The target was a DUF982 domain-containing protein from Achromobacter.

Target sequence: MRSIPHADAIAFRGQLASFEFPSTARDARQAARTWFEAAPDMSPAQYRDQLFIEHCKGKADSPLERRIRRDAFKQAFALAMGHIVVEEARLHALPA

Starting nanobody, numbered sequentially rather than by an antibody scheme: EVQLVESGGGLVQAGGSLRLSCVASGIELSFLGAAWYRQPPGNERDWVATITRRKIRYADSVKGRFTVSRDNAKNTLYLQMNSLEPEDTATYYCWDRFLDIWGQGTLVTVSS

Structure prediction before any mutation:
């Protein structure tokens, strides 16, 4: 049986919940799609970082929360870019 | 090793035409987008045109005179420049916007 003290378990889950950023992953995926589709004159990394600044407007993150949110944004953006690259490579290889 | 190499620059009379090429090696030139920039002598690099899988965009100063195209079989990006003016004198660079890499440039001089 798990013997973690009840108060410590609640505090631990509360801290983990503060770092769950589902809108961050969604906005990062949308940023990758927008970079691909709208073709701004900047690299993916430049665009990603610009959109992260926009994503964070109005959020009262602590320094720790902001770092975790940035990492989540970067990871979701990179994954979305990887999916875009793979799909484009497959389309490029198809017969005309 | 990944490289972009521009060619086709030279001296041309005003009103003339040139076609620039940018050949990519070490990678396929990205369908995720490429661009032409130019740097007039003593000035900053200016955007000229961007091509992606879905659209092509031009700076206002070159619309109707310059055309970007791509040959996937040759891994080559082209810039067709017509009705050249002395103000078009510059070193022209290609840029892969996904990889963020630049070519070495090719000089275009337009004489009056």

All structures and effects on binding described here were predicted by computation, and none was measured.

## Design 1

The nanobody replacements Arg54→Lys in CDR2 and Arg97→Tyr in CDR3 lowered computed binding. The first kept a positive charge, and the second exchanged one for an aromatic ring. Neither this design nor its parent, the starting nanobody, could be placed reliably on the target, so contacts offered no explanation.

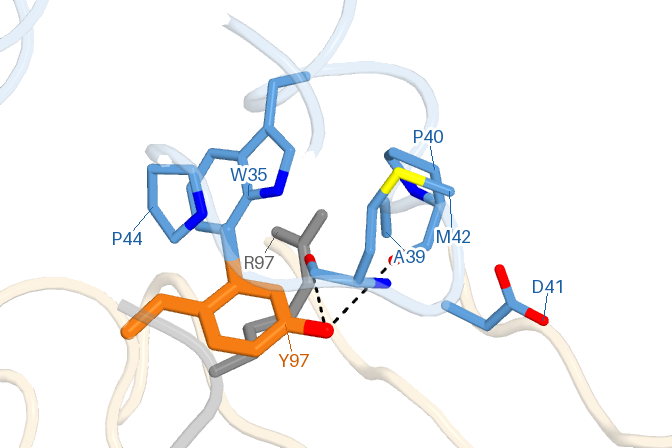
Nanobody Arg97→Tyr near target Trp35, Ala39 and Pro40, with the old side chain gray, the new one orange and target residues blue. These views use one predicted model apiece and draw its polar contacts as dashes; the text follows the consensus of the predictions, so the two can differ.

## Design 2

Leu32→Phe in CDR1, together with Trp95→Asp in CDR3, was disfavored by the calculation. One hydrophobic side chain grew, while a large ring gave way to a small acid. There was again no dependable binding geometry to interpret, and the parent was kept.

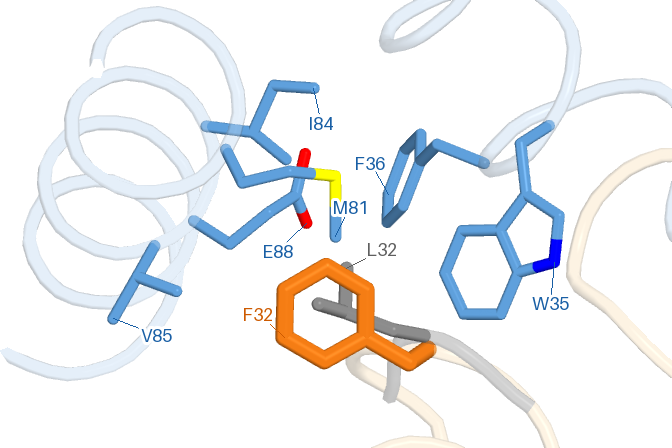
Leu32→Phe beside target Trp35, Phe36, Ile84 and Glu88.

## Design 3

Combining Glu28→Ser in CDR1 with Arg97→Tyr gave a poorer predicted binder. Both replacements removed charges, but the complex remained too uncertain to show whether either charge mattered.

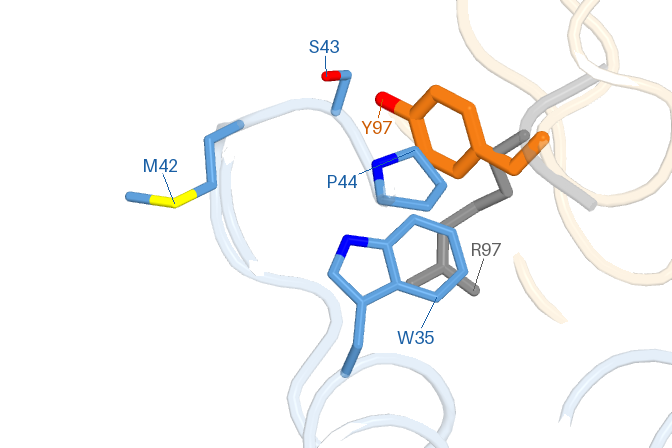
Arg97→Tyr near target Trp35, Met42 and Pro44, with the parent superimposed on the new model.

## Design 4

With Phe31→Ile in CDR1 and Lys55→Gly in CDR2, predicted binding was weaker. A ring became a branched chain, and a long basic side chain disappeared. No trustworthy contacts were available to account for the result, and the starting nanobody remained the parent.

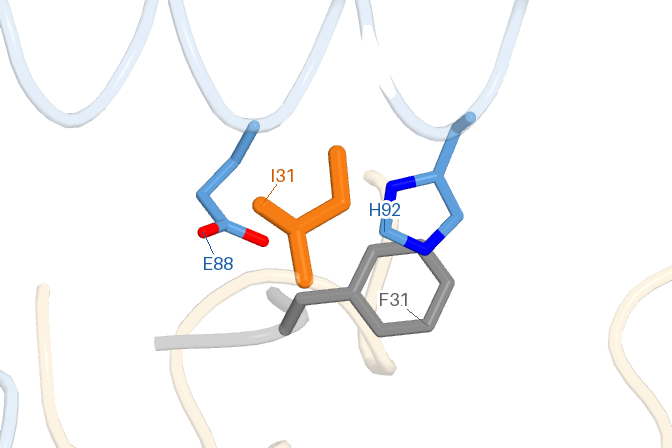
Phe31→Ile near target Glu88 and His92.

## Design 5

The single CDR3 replacement Phe98→Tyr raised computed binding. The nanobody now took up a well-defined position, with Tyr98 against target Trp35, Pro44, Met81 and Val85, a hydrophobic patch formed by helical residues. Such a patch suits an aromatic ring, but phenylalanine has one too, and no hydrogen bond was identified to explain the benefit of the hydroxyl. This design became the parent.

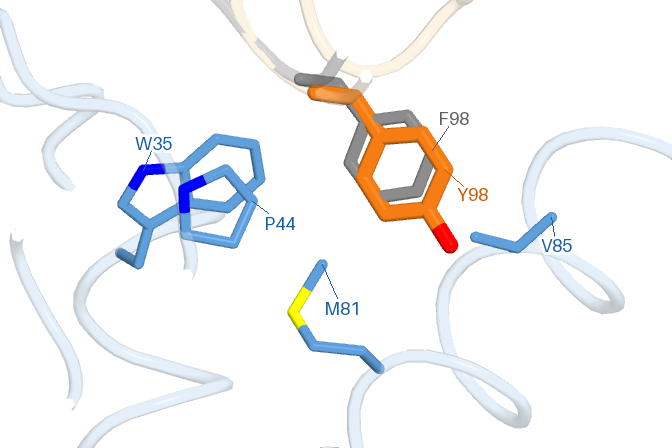
Phe98→Tyr among target Trp35, Pro44, Met81 and Val85.

## Design 6

Phe31→Ser and Trp95→Lys were together predicted to be harmful. In the parent, Phe31 touched target His92, and Trp95 lay along the target loop at Asp41, Met42 and Ser43. Without these rings, the nanobody had no reliable placement. Lost packing surface was a plausible cause, although the two replacements could not be judged separately.

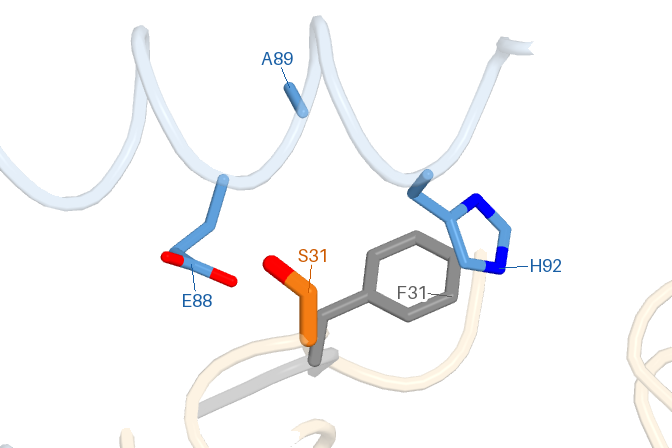
Phe31→Ser beside target Glu88, Ala89 and His92.

## Design 7

Computed binding fell sharply with Arg97→Phe. The parent's arginine rested against target Trp35 and Ala39 and hydrogen-bonded to the backbone of Pro40. A phenyl ring can pack but cannot donate that bond, which may explain why the modelled complex became uncertain.

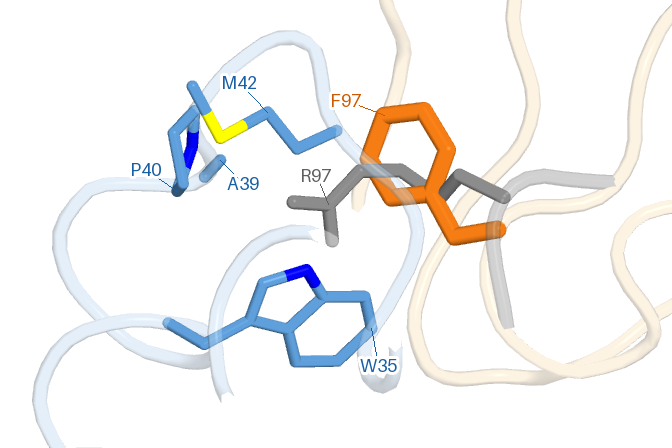
Arg97→Phe near target Trp35, Ala39 and Pro40, with the variant superimposed on the parent's model.

## Design 8

Arg97→Gln also produced a much poorer predicted binder. Glutamine can donate hydrogen bonds, yet no convincing arrangement replaced the arginine's contacts with target Trp35, Ala39 and Pro40. Taken with the phenylalanine result, this suggested a need for arginine's combination of reach, hydrogen-bond donors and perhaps positive charge.

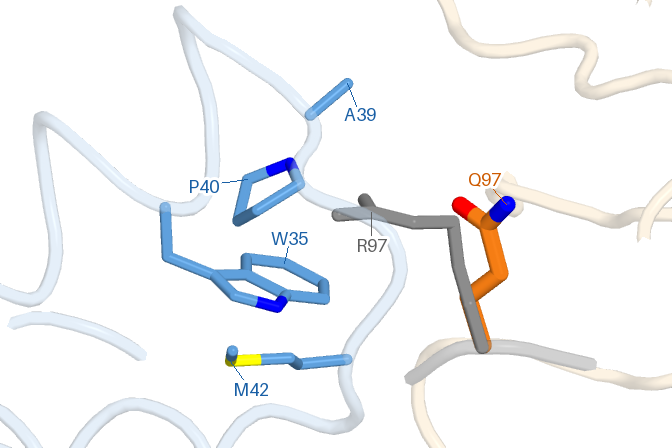
Arg97→Gln near target Trp35, Ala39 and Pro40, overlaid on the parent's model.

## Design 9

Leu32→Phe, now made alone, weakened predicted binding. Leucine had fitted against target Trp35, Phe36 and Glu88, whereas phenylalanine left the nanobody's position unresolved. Since both are hydrophobic, the larger, rigid ring probably fitted this space less well. The parent remained Design 5.

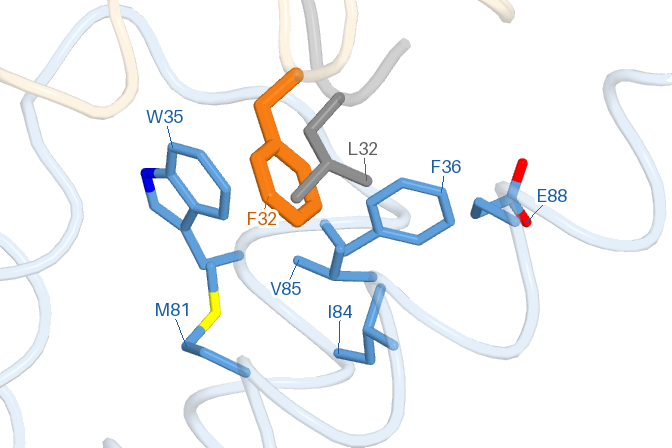
Leu32→Phe among target Trp35, Phe36, Ile84, Val85 and Glu88.

## Design 10

The calculation favored the CDR2 pair Arg54→Met and Lys55→Leu. Arg54 had packed against target Phe36 and formed a salt bridge with Glu88; methionine gave up the bridge but lay against both Phe36 and Glu37. Lys55 had hydrogen-bonded to the backbone of target Glu37, whereas leucine contacted Ala39. Nanobody Arg57 also gained a hydrogen bond to the backbone of target Ala38.

Nonpolar packing and the new bond apparently outweighed the lost polar contacts, which can be worth little when they compete with water. Neither replacement was tested alone, and both were carried into the new parent.

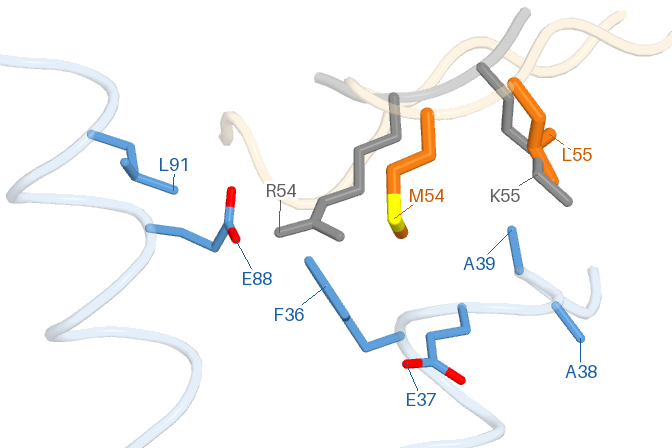
Arg54→Met and Lys55→Leu beside target Phe36, Glu37, Ala39 and Glu88.

## Design 11

Predicted binding was much weaker after Glu28→Asn and Tyr98→Phe. Glu28 had only grazed target His92, while Tyr98 had occupied the patch of Trp35, Pro44, Met81 and Val85. The complex lost its definition. Design 5 pointed to the missing hydroxyl as the likelier cause, though Asn28 may have contributed.

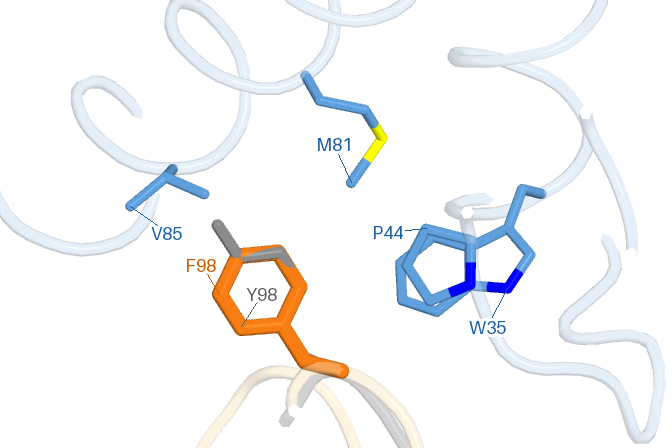
Tyr98→Phe among target Trp35, Pro44, Met81 and Val85.

## Design 12

Thr50→Lys and Arg57→Val, both in CDR2, were strongly disfavored by the calculation. Thr50 had hydrogen-bonded to target Asp41. Arg57 had formed a salt bridge with the same aspartate and hydrogen bonds to the backbone of Ala38 and Ala39. Valine's side chain can make none of these bonds, and lysine, despite its suitable charge, may have been too long for threonine's place. No dependable complex emerged, and the parent was retained.

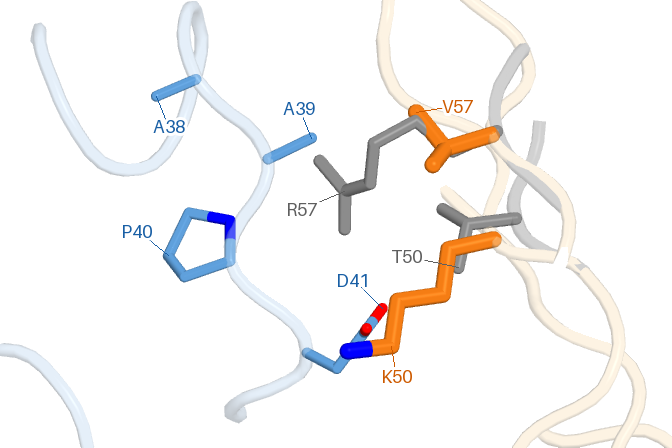
Thr50→Lys and Arg57→Val near target Ala38, Ala39 and Asp41, overlaid on the parent's model.

## Design 13

With Glu28→Ile and Phe31→Leu in CDR1, computed binding went up greatly. Isoleucine packed against target His92, which glutamate had scarcely reached. Leu31 kept the phenylalanine's contacts with target Glu88 and Ala89 but no longer touched His92, and nanobody Leu32 gained a contact with target Ile84.

The aliphatic side chains seemed to share this helical surface more effectively, possibly because the smaller Leu31 let its neighbors settle against it. The gain could be assigned only to the pair, and this design became the parent.

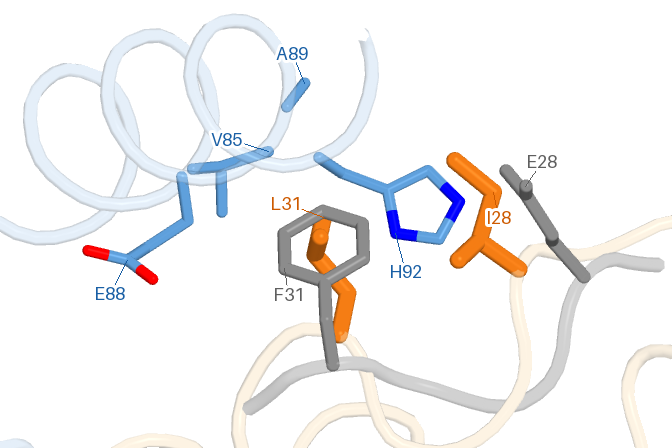
Glu28→Ile and Phe31→Leu beside target Val85, Glu88, Ala89 and His92.

## Design 14

Arg57→Met with Arg97→Glu was predicted to be very harmful. Arg57 had engaged target Asp41 and the backbone of Ala38 and Ala39, while Arg97 in this parent hydrogen-bonded to the backbone of both Trp35 and Pro40. Backbone carbonyls need donors, which neither methionine nor a charged glutamate supplies. That loss probably explained why the nanobody could no longer be positioned with confidence.

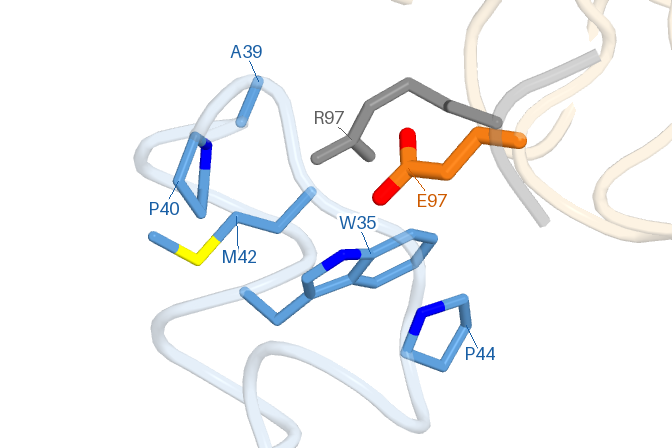
Arg97→Glu near target Trp35, Ala39 and Pro40, overlaid on the parent's model.

## Design 15

A far poorer predicted binder resulted from Arg97→Phe and Tyr98→Trp. The parent's backbone bonds to target Trp35 and Pro40 could no longer form, and a bulkier ring had to fit the patch at Trp35, Pro44, Met81 and Val85. The modelled placement was unreliable. Because Arg97→Phe alone had been strongly disfavored, little could be concluded about tryptophan.

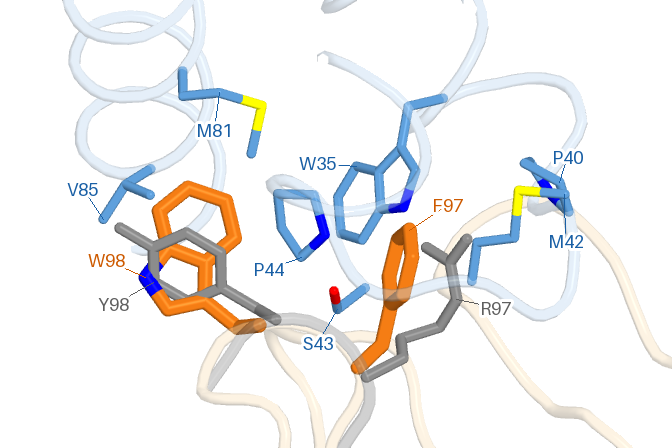
Arg97→Phe and Tyr98→Trp near target Trp35, Pro40, Pro44 and Met81, overlaid on the parent's model.

## Design 16

Leu31→His and Met54→Thr drove computed binding steeply down. His31 touched target His92 instead of Glu88 and Ala89, and the short Thr54 made no consistent contact where methionine had met Phe36 and Glu37. Nanobody Ile28 also lost target His92, and Leu32 lost Ile84 and Val85. The histidine may have displaced its CDR1 neighbors, but the threonine could also have loosened the fit. Neither replacement was kept.

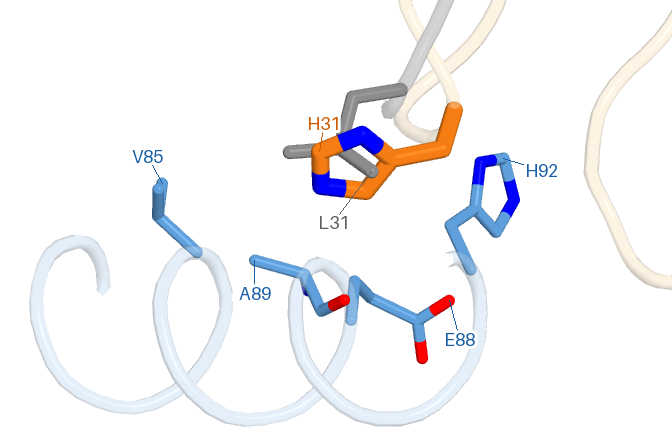
Leu31→His beside target Val85, Glu88, Ala89 and His92.

## The resulting nanobody

Design 13 was the best overall, with a confidently modelled interface and far stronger predicted binding than the starting nanobody. It carried Glu28→Ile, Phe31→Leu, Arg54→Met, Lys55→Leu and Phe98→Tyr.

Final sequence: EVQLVESGGGLVQAGGSLRLSCVASGIILSLLGAAWYRQPPGNERDWVATITRMLIRYADSVKGRFTVSRDNAKNTLYLQMNSLEPEDTATYYCWDRYLDIWGQGTLVTVSS

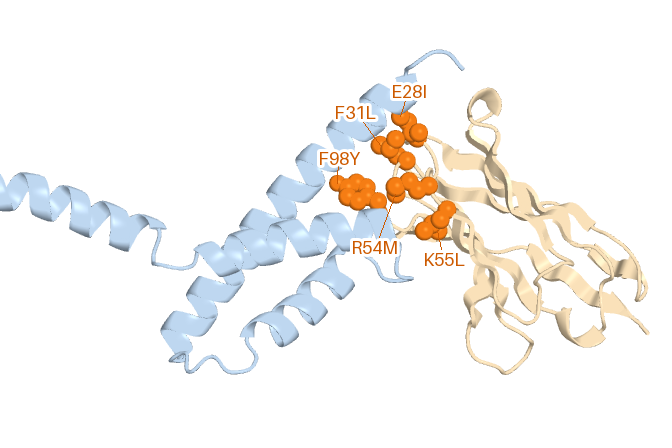
The whole final complex, with the target pale blue, the nanobody pale orange and side chains that differ from the start as orange spheres.

## What the predictions favored

On the target's helical surfaces, the predictions favored well-fitted packing. Nanobody Tyr98 occupied the patch of target Trp35, Pro44, Met81 and Val85, where tyrosine was preferred to phenylalanine. The aliphatic Ile28, Leu31 and Leu32 covered the target helix from Ile84 to His92, with Leu32 also reaching Trp35 and Phe36. Nanobody Met54 and Leu55 supplied nonpolar surface against target Phe36, Glu37 and Ala39.

Around the target's Ala39–Ser43 loop, the predictions favored hydrogen-bond donors. Nanobody Arg97 reached the backbone of target Trp35 and Pro40, Arg57 reached that of Ala38 and Ala39, and both Arg57 and Thr50 engaged target Asp41. Nanobody Trp95 and framework Trp47 packed against this loop. A salt bridge from nanobody Arg53 to target Glu88 was also present, though it was never tested.

The clearest changes to avoid were replacing Arg97 and putting phenylalanine at position 32 or 98. Designs that altered Thr50, Arg57 or Trp95, or placed polar residues at positions 31 and 54 together, were also disfavored, but that evidence came only from paired replacements.